Designing a minibinder against a Bacillaceae C2H2-type domain-containing protein

The chemical problem at this site was how to cover a surface that mixes aromatic rings and a proline with hydroxyl groups, amides and exposed backbone. Rings offer nonpolar area to bury, but covering the polar groups between them takes away their water, a cost that is usually repaid only by new hydrogen bonds. The target was a C2H2-type domain-containing protein from Bacillaceae, and the binder was a helical miniprotein of 64 residues.

Target sequence: MPFKLNRKKQTLEATHVQCPSCENISAVEKWNNIVKHTYGDSAPDVRQAAINRKNSFPFQCPSCYKGYSAHVLIFHQSEARRQKLSSSSKPSELS

Starting binder: MRREIRRFMRKVASAGFSSEIQRRFFGLANYLLRELKKGNKDAEKYYRMYFRALQNFKRRLKNQ

In silico complex, binder last:
Amino acid sequence: MPFKLNRKKQTLEATHVQCPSCENISAVEKWNNIVKHTYGDSAPDVRQAAINRKNSFPFQCPSCYKGYSAHVLIFHQSEARRQKLSSSSKPSELS
Amino acid sequence: MRREIRRFMRKVASAGFSSEIQRRFFGLANYLLRELKKGNKDAEKYYRMYFRALQNFKRRLKNQ
Repeated sequence: MPFKLNRKKQTLEATHVQCPSCENISAVEKWNNIVKHTYGDSAPDVRQAAINRKNSFPFQCPSCYKGYSAHVLIFHQSEARRQKLSSSSKPSELS
Repeated sequence: MRREIRRFMRKVASAGFSSEIQRRFFGLANYLLRELKKGNKDAEKYYRMYFRALQNFKRRLKNQ
């Protein structure tokens, strides 16, 4: 298995985003929903925005609400991290 | 544009929003101030969208 993960591929395939200040890890959908709620359906996907370092669209942490350009955020793609973060799991798999 | 954003922050502080909504608007306002300091031309566009969002949230509060 190749260990070379380029940053763009990791970002585009991410399931979770971590705030660099408060370290909160939340689903990509929570980050996207804040900006959709604020700006409407025209808001960009946080992952797509992050691969363009010139994109300055104002995303926000769903926990501390500090604003960031997406490219400075920390992206994760890990089922173990997602389960660890949630503990209670998503309804789609548990009763 | 910076004076408008600071005036907006004062309006948010006195609007009677929950602490969550206040923190959302403060976080956006602070980000926009940083981007304006950098000379980001898009910051004004995002401010106008953000100002519209404030009016929508004020309307939602009145309807509850």

All structures and effects on binding described here were computed, and none has been tested by experiment.

In the starting model, the binder's second helix lay along a target loop containing Ser56 and Pro58 and strands bearing Gln60, Tyr65 and Tyr68. Its third helix reached the same loop and a target helix carrying Thr38 and Tyr39. Each mutant was made from the best design so far, the incumbent, and compared with it. Substitutions were always in the binder.

The first mutant had glutamine in place of Gly27 and methionine in place of Tyr46. The glycine had grazed target Gln60, Tyr65 and Gly67, while the tyrosine had rested on target Ser56, Phe57 and Pro58. This mutant was predicted to be a far weaker binder than the incumbent, and it could not be placed reliably on the target. Crowding at position 27 or loss of the ring at 46 could have been responsible.

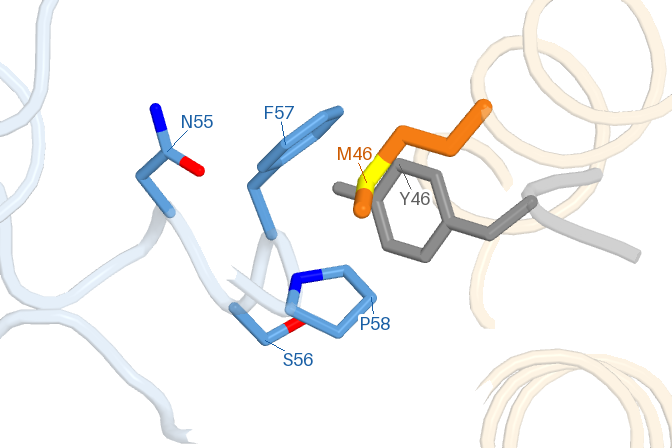
Methionine in place of binder Tyr46 beside target Asn55, Ser56, Phe57 and Pro58, with the old side chain gray, the new one orange and target residues blue. The close-ups each come from a single predicted structure, whose polar contacts are dashed; only those that persist from model to model count as bonds in the text.

Next came isoleucine in place of Arg24 and serine in place of Tyr31, both on the second helix. Arg24 had hydrogen bonded to target Thr38 and, through its backbone, Gln60, and had leaned on Tyr65. Tyr31 had covered target Pro58, Gly67 and Tyr68 while hydrogen bonding to Ser69 and the Ser56 backbone. Modelled affinity seemed far lower than the incumbent's. No dependable complex emerged, perhaps because two well-connected side chains were shortened at once.

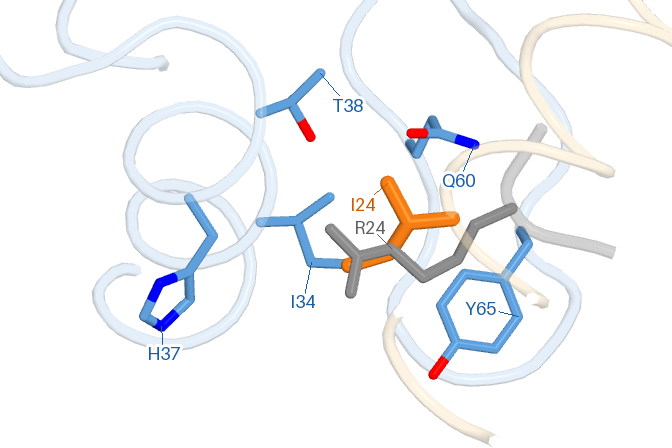
Isoleucine in place of binder Arg24, with target Ile34, His37, Thr38, Gln60 and Tyr65.

Histidine was then put in place of Arg23, which had lain against target Tyr65. Benchmarked against the incumbent, it ranked about equally for predicted binding and was not kept. Histidine met the same ring, suggesting that this contact did not require arginine.

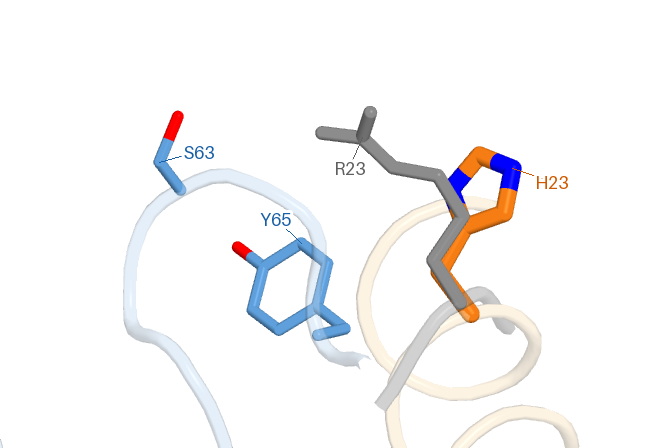
Histidine in place of binder Arg23, with target Ser63 and Tyr65.

On the third helix, asparagine went in place of Arg60, which had only brushed target His37. Computed binding was essentially no different, and the incumbent stayed. Asparagine made no lasting contact, but there had apparently been little to lose.

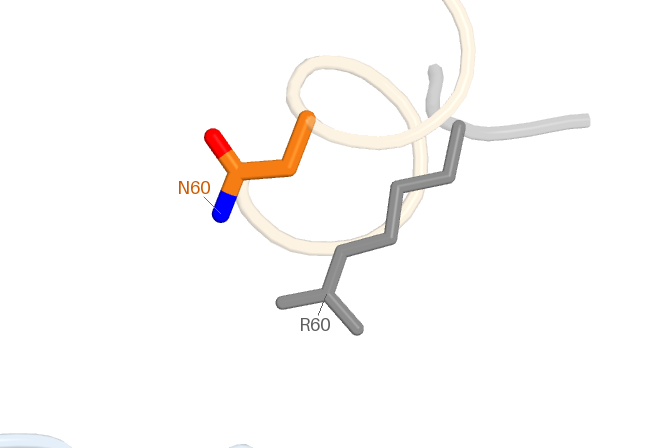
Asparagine in place of binder Arg60, with the old binder laid onto the new pose.

Another mutant combined alanine in place of Glu35 with leucine in place of the binder's Phe57. The glutamate had skimmed target Ser56, and the phenylalanine had no consistent partner on the target. Predicted affinity appeared lower, and the binding mode became uncertain. Such sparse contacts did not explain the loss.

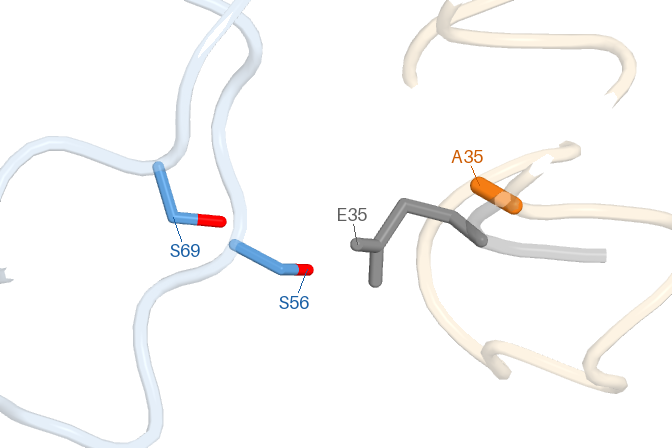
Alanine in place of binder Glu35, with target Ser56 and Ser69.

Valine was tried in place of Glu20, a second-helix residue that had both touched and hydrogen bonded to target Tyr65. It ranked about level with the incumbent for modelled binding and was not retained. Valine preserved the packing without the hydrogen bond, so that bond was probably worth little.

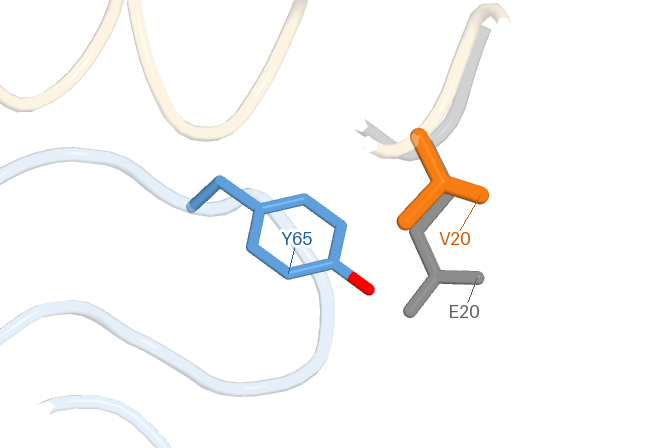
Valine in place of binder Glu20, with target Tyr65.

The following mutant carried alanine in place of Tyr31 and methionine in place of Tyr46. Both tyrosines had contacted target Ser56 and Pro58. It was predicted to bind far more weakly than the incumbent. No trustworthy arrangement was found, plausibly because the target loop had lost both covering rings, although their contributions could not be separated.

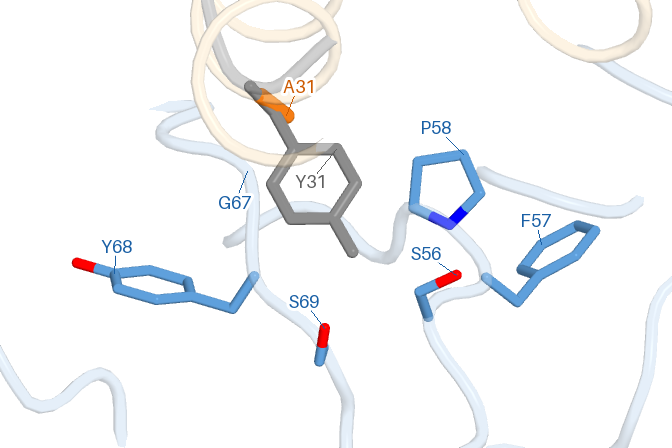
Alanine in place of binder Tyr31, laid onto the earlier design's pose, with target Ser56, Pro58, Gly67, Tyr68 and Ser69.

Glycine then went in place of Ala53, whose methyl group had sat against target Thr38. Computed affinity seemed higher, and this mutant became the incumbent. Glycine made only glancing contact with Thr38, so the contacts offered no clear reason for the gain. Removing the methyl may have let the third helix settle differently around its existing side chains.

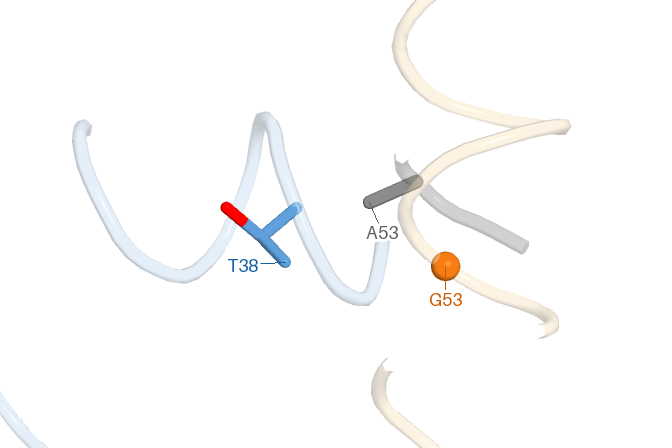
Glycine in place of binder Ala53, with target Thr38.

On that background, leucine was put in place of Tyr31, which had bridged the target's Ser56 backbone and Ser69 while lying over Pro58, Gly67 and Tyr68. Against the incumbent it ranked far lower for predicted binding, with no reliable placement. This time position 31 was changed alone. Hydrophobicity was apparently insufficient, since leucine supplies neither a flat ring nor a hydroxyl, and the earlier serine and alanine mutants were consistent with a need for the whole tyrosine.

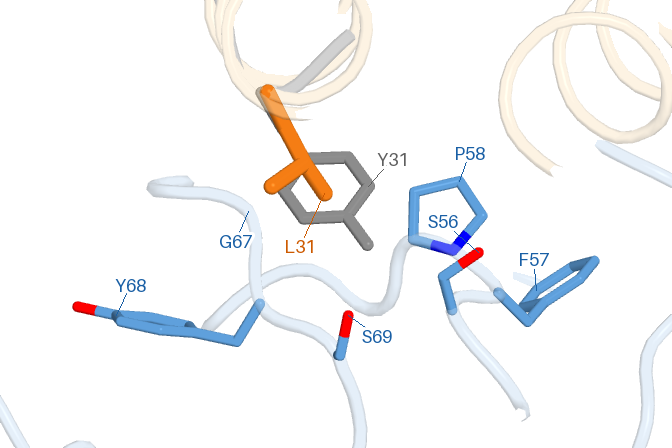
Leucine in place of binder Tyr31, with target Ser56, Pro58, Gly67, Tyr68 and Ser69.

Next were valine in place of Tyr50 and alanine in place of Gly53, about a helical turn apart. The tyrosine had pressed on target Thr38 and Tyr39, while the glycine had scarcely reached Thr38. The pair gave a far stronger predicted binder, which became the incumbent. Val50 still touched target Tyr39, and the restored Ala53 met both Thr38 and Tyr39. Elsewhere, binder Arg24 gained hydrogen bonds to target His37 and Thr38, binder Met49 reached target Phe57, and binder Glu20 lost its bond to target Tyr65.

A likely reading is that less bulk at position 50 let the binder seat more closely against the target helix. Because position 53 had reverted, this design differed from the start only by Val50, which therefore accounted for its large predicted advantage over the starting binder.

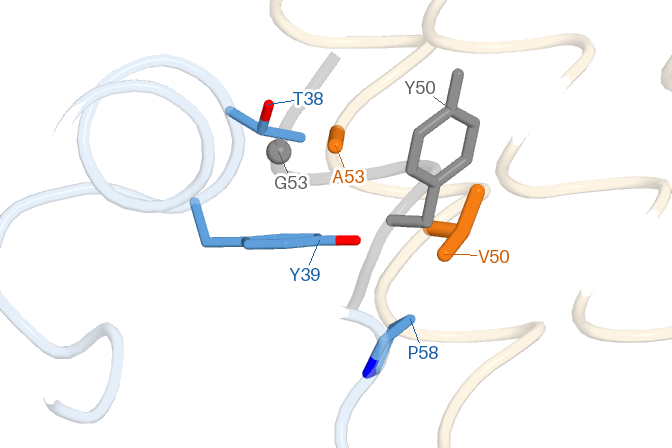
Valine in place of binder Tyr50 and alanine in place of Gly53, with target Thr38, Tyr39 and Pro58.

Lysine was then tried in place of Met49, which had contacted target Tyr39, Phe57 and Pro58. Modelled affinity seemed about the same, so methionine stayed. Lysine kept only the Tyr39 contact, presumably through its hydrocarbon stem, which suggested that the other contacts were dispensable.

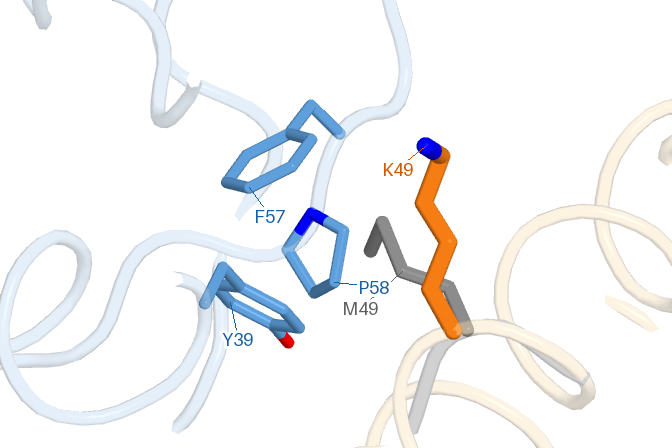
Lysine in place of binder Met49, with target Tyr39, Phe57 and Pro58.

Glutamate went in place of Arg24, which by now hydrogen bonded to target His37, Thr38 and Gln60 and rested against His37 and Tyr65. Compared with the incumbent, it ranked far lower for computed binding. Its backbone bond to Gln60 and its contact with Tyr65 survived, but the links to the target helix vanished. Binder Met49 also left target Pro58, and binder Phe57 left target Thr38, although Glu20 regained its bond to target Tyr65. The shorter, oppositely charged side chain probably could not span the target's strand and helix.

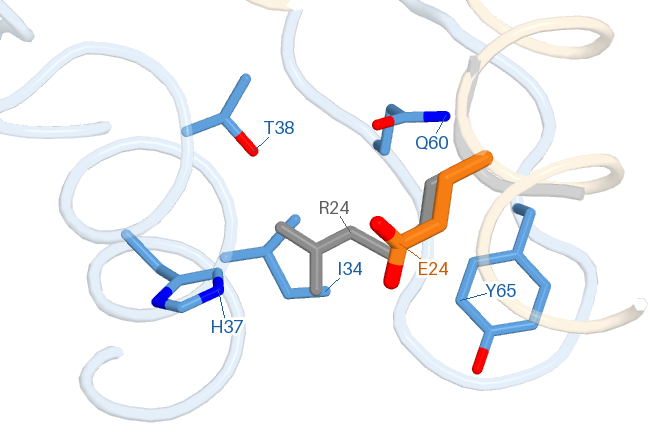
Glutamate in place of binder Arg24, with target Ile34, His37, Thr38, Gln60 and Tyr65.

Another mutant had glutamate in place of Asp42, a third-helix residue in marginal contact with target Lys54 and Ser56. Its predicted binding was much like the incumbent's, and it was set aside. Glutamate merely brushed Ser56, as might be expected of a conservative change at the rim.

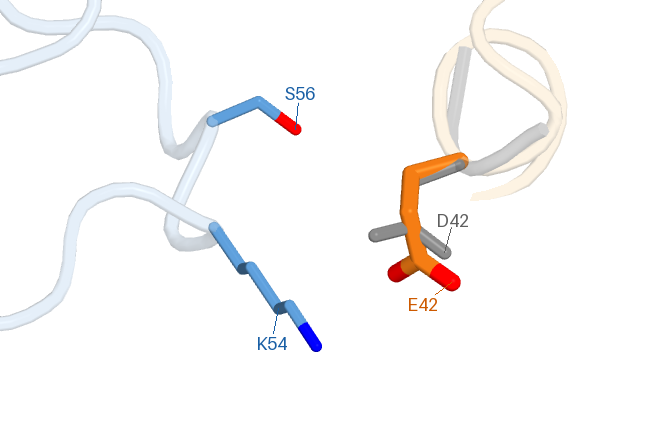
Glutamate in place of binder Asp42, with target Lys54 and Ser56.

Aspartate in place of Asn40 was then paired with glycine in place of Ala53. The asparagine, in a binder loop, had hydrogen bonded to target Ser56, and the alanine had nestled against target Thr38 and Tyr39. Computed affinity appeared far lower. Asp40 kept the hydrogen bond, whereas Gly53 hardly reached Thr38. Binder Met49 lost target Pro58, while binder Glu20 bonded to target Tyr65 and binder Tyr31 added packing against target Ser69.

Glycine had helped beside Tyr50, so it was not simply unsuitable at position 53. The methyl may have become useful once its neighbour shrank to valine, or the new charge at position 40 may have been costly. This mutant could not distinguish the two.

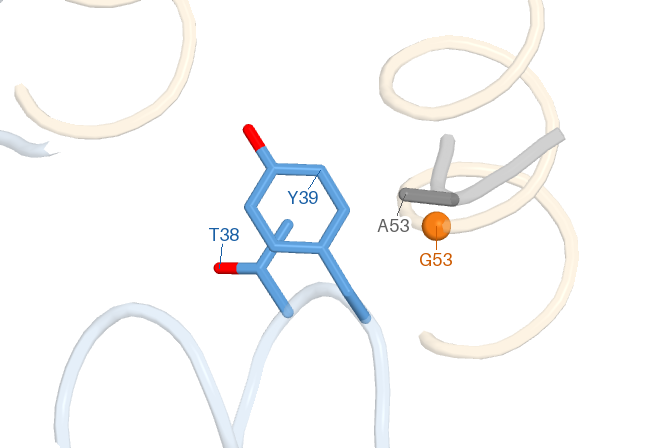
Glycine in place of binder Ala53, with target Thr38 and Tyr39.

Tyrosine was put in place of Arg23, still lying against target Tyr65. It ranked roughly equal to the incumbent in predicted binding and was not adopted. Like histidine before it, tyrosine kept the contact, so any of these flat-ended side chains seemed adequate.

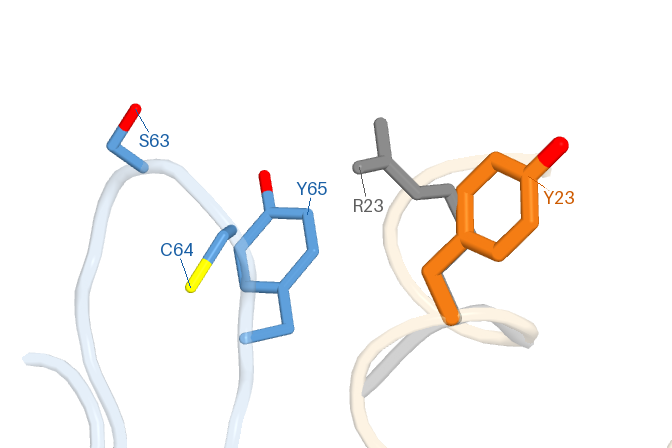
Tyrosine in place of binder Arg23, with target Ser63, Cys64 and Tyr65.

Isoleucine in place of Arg24 was next combined with glutamine in place of Leu28. The arginine had linked target His37 and Thr38 with Gln60 and Tyr65, and the leucine had covered target Pro58 and Gln60. The result was a weaker predicted binder than the incumbent. Ile24 retained the packing and the backbone bond but lost the hydrogen bonds to His37 and Thr38. Gln28 bonded to target Tyr39, Gln60 and the Pro58 backbone, and binder Phe25 reached target Thr38. These additions may have partly offset the loss of arginine, though neither substitution was tested alone.

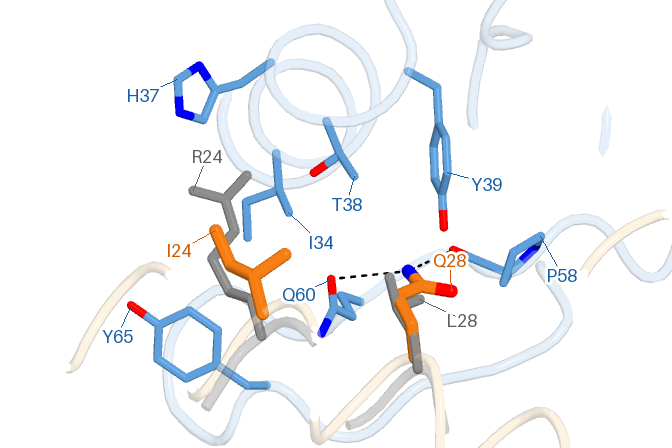
Isoleucine in place of binder Arg24 and glutamine in place of Leu28, with target His37, Thr38, Tyr39, Pro58, Gln60 and Tyr65.

A further mutant had valine in place of Arg34 and leucine in place of Met49. The arginine had hydrogen bonded to the backbone of target Gly67 while lying against the similarly charged Lys66, and the methionine had touched target Tyr39, Phe57 and Pro58. Modelled affinity seemed about unchanged, and the incumbent stood. Val34 had no persistent target contact, Leu49 kept Tyr39 and Phe57, and binder Arg24 picked up target Ile34. Relief of charge repulsion may have balanced the lost contacts.

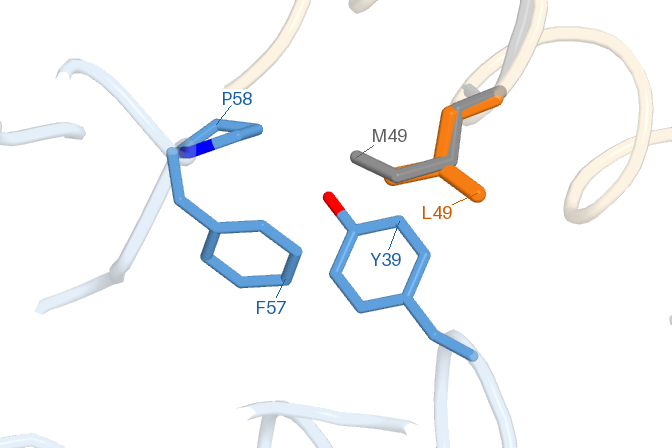
Leucine in place of binder Met49, with target Tyr39, Phe57 and Pro58.

The best design overall was thus the starting binder with valine in place of Tyr50. It ranked far above the start for predicted binding, and its interface was modelled with confidence.

Final binder: MRREIRRFMRKVASAGFSSEIQRRFFGLANYLLRELKKGNKDAEKYYRMVFRALQNFKRRLKNQ

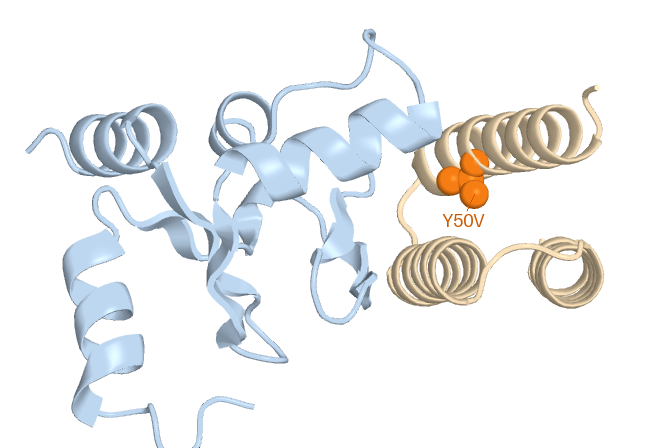
The whole final complex, with the target pale blue, the binder pale orange and the substituted side chain, Val50, as orange spheres.

For this target, the predictions favored a binder with tyrosine at position 31, laying its ring over target Pro58, Gly67 and Tyr68 and hydrogen bonding to Ser56 and Ser69. They also favored arginine at 24, a long hydrogen bond donor reaching target His37 and Thr38. Facing target Thr38 and Tyr39, the best combination was compact and nonpolar, with valine at 50 and alanine at 53. Binder Tyr46 and Leu28 on target Pro58, and binder Asn40 beside target Ser56, looked worth keeping, as did the small Gly27, although the evidence for each came only from double mutants.

Binder positions 20, 23, 34, 42, 49 and 60 tolerated the replacements tried. The predictions argued against an aliphatic residue at 31, an acid at 24 and a bulky tyrosine at 50, and against assuming that glycine at 53 would remain helpful once other positions had changed.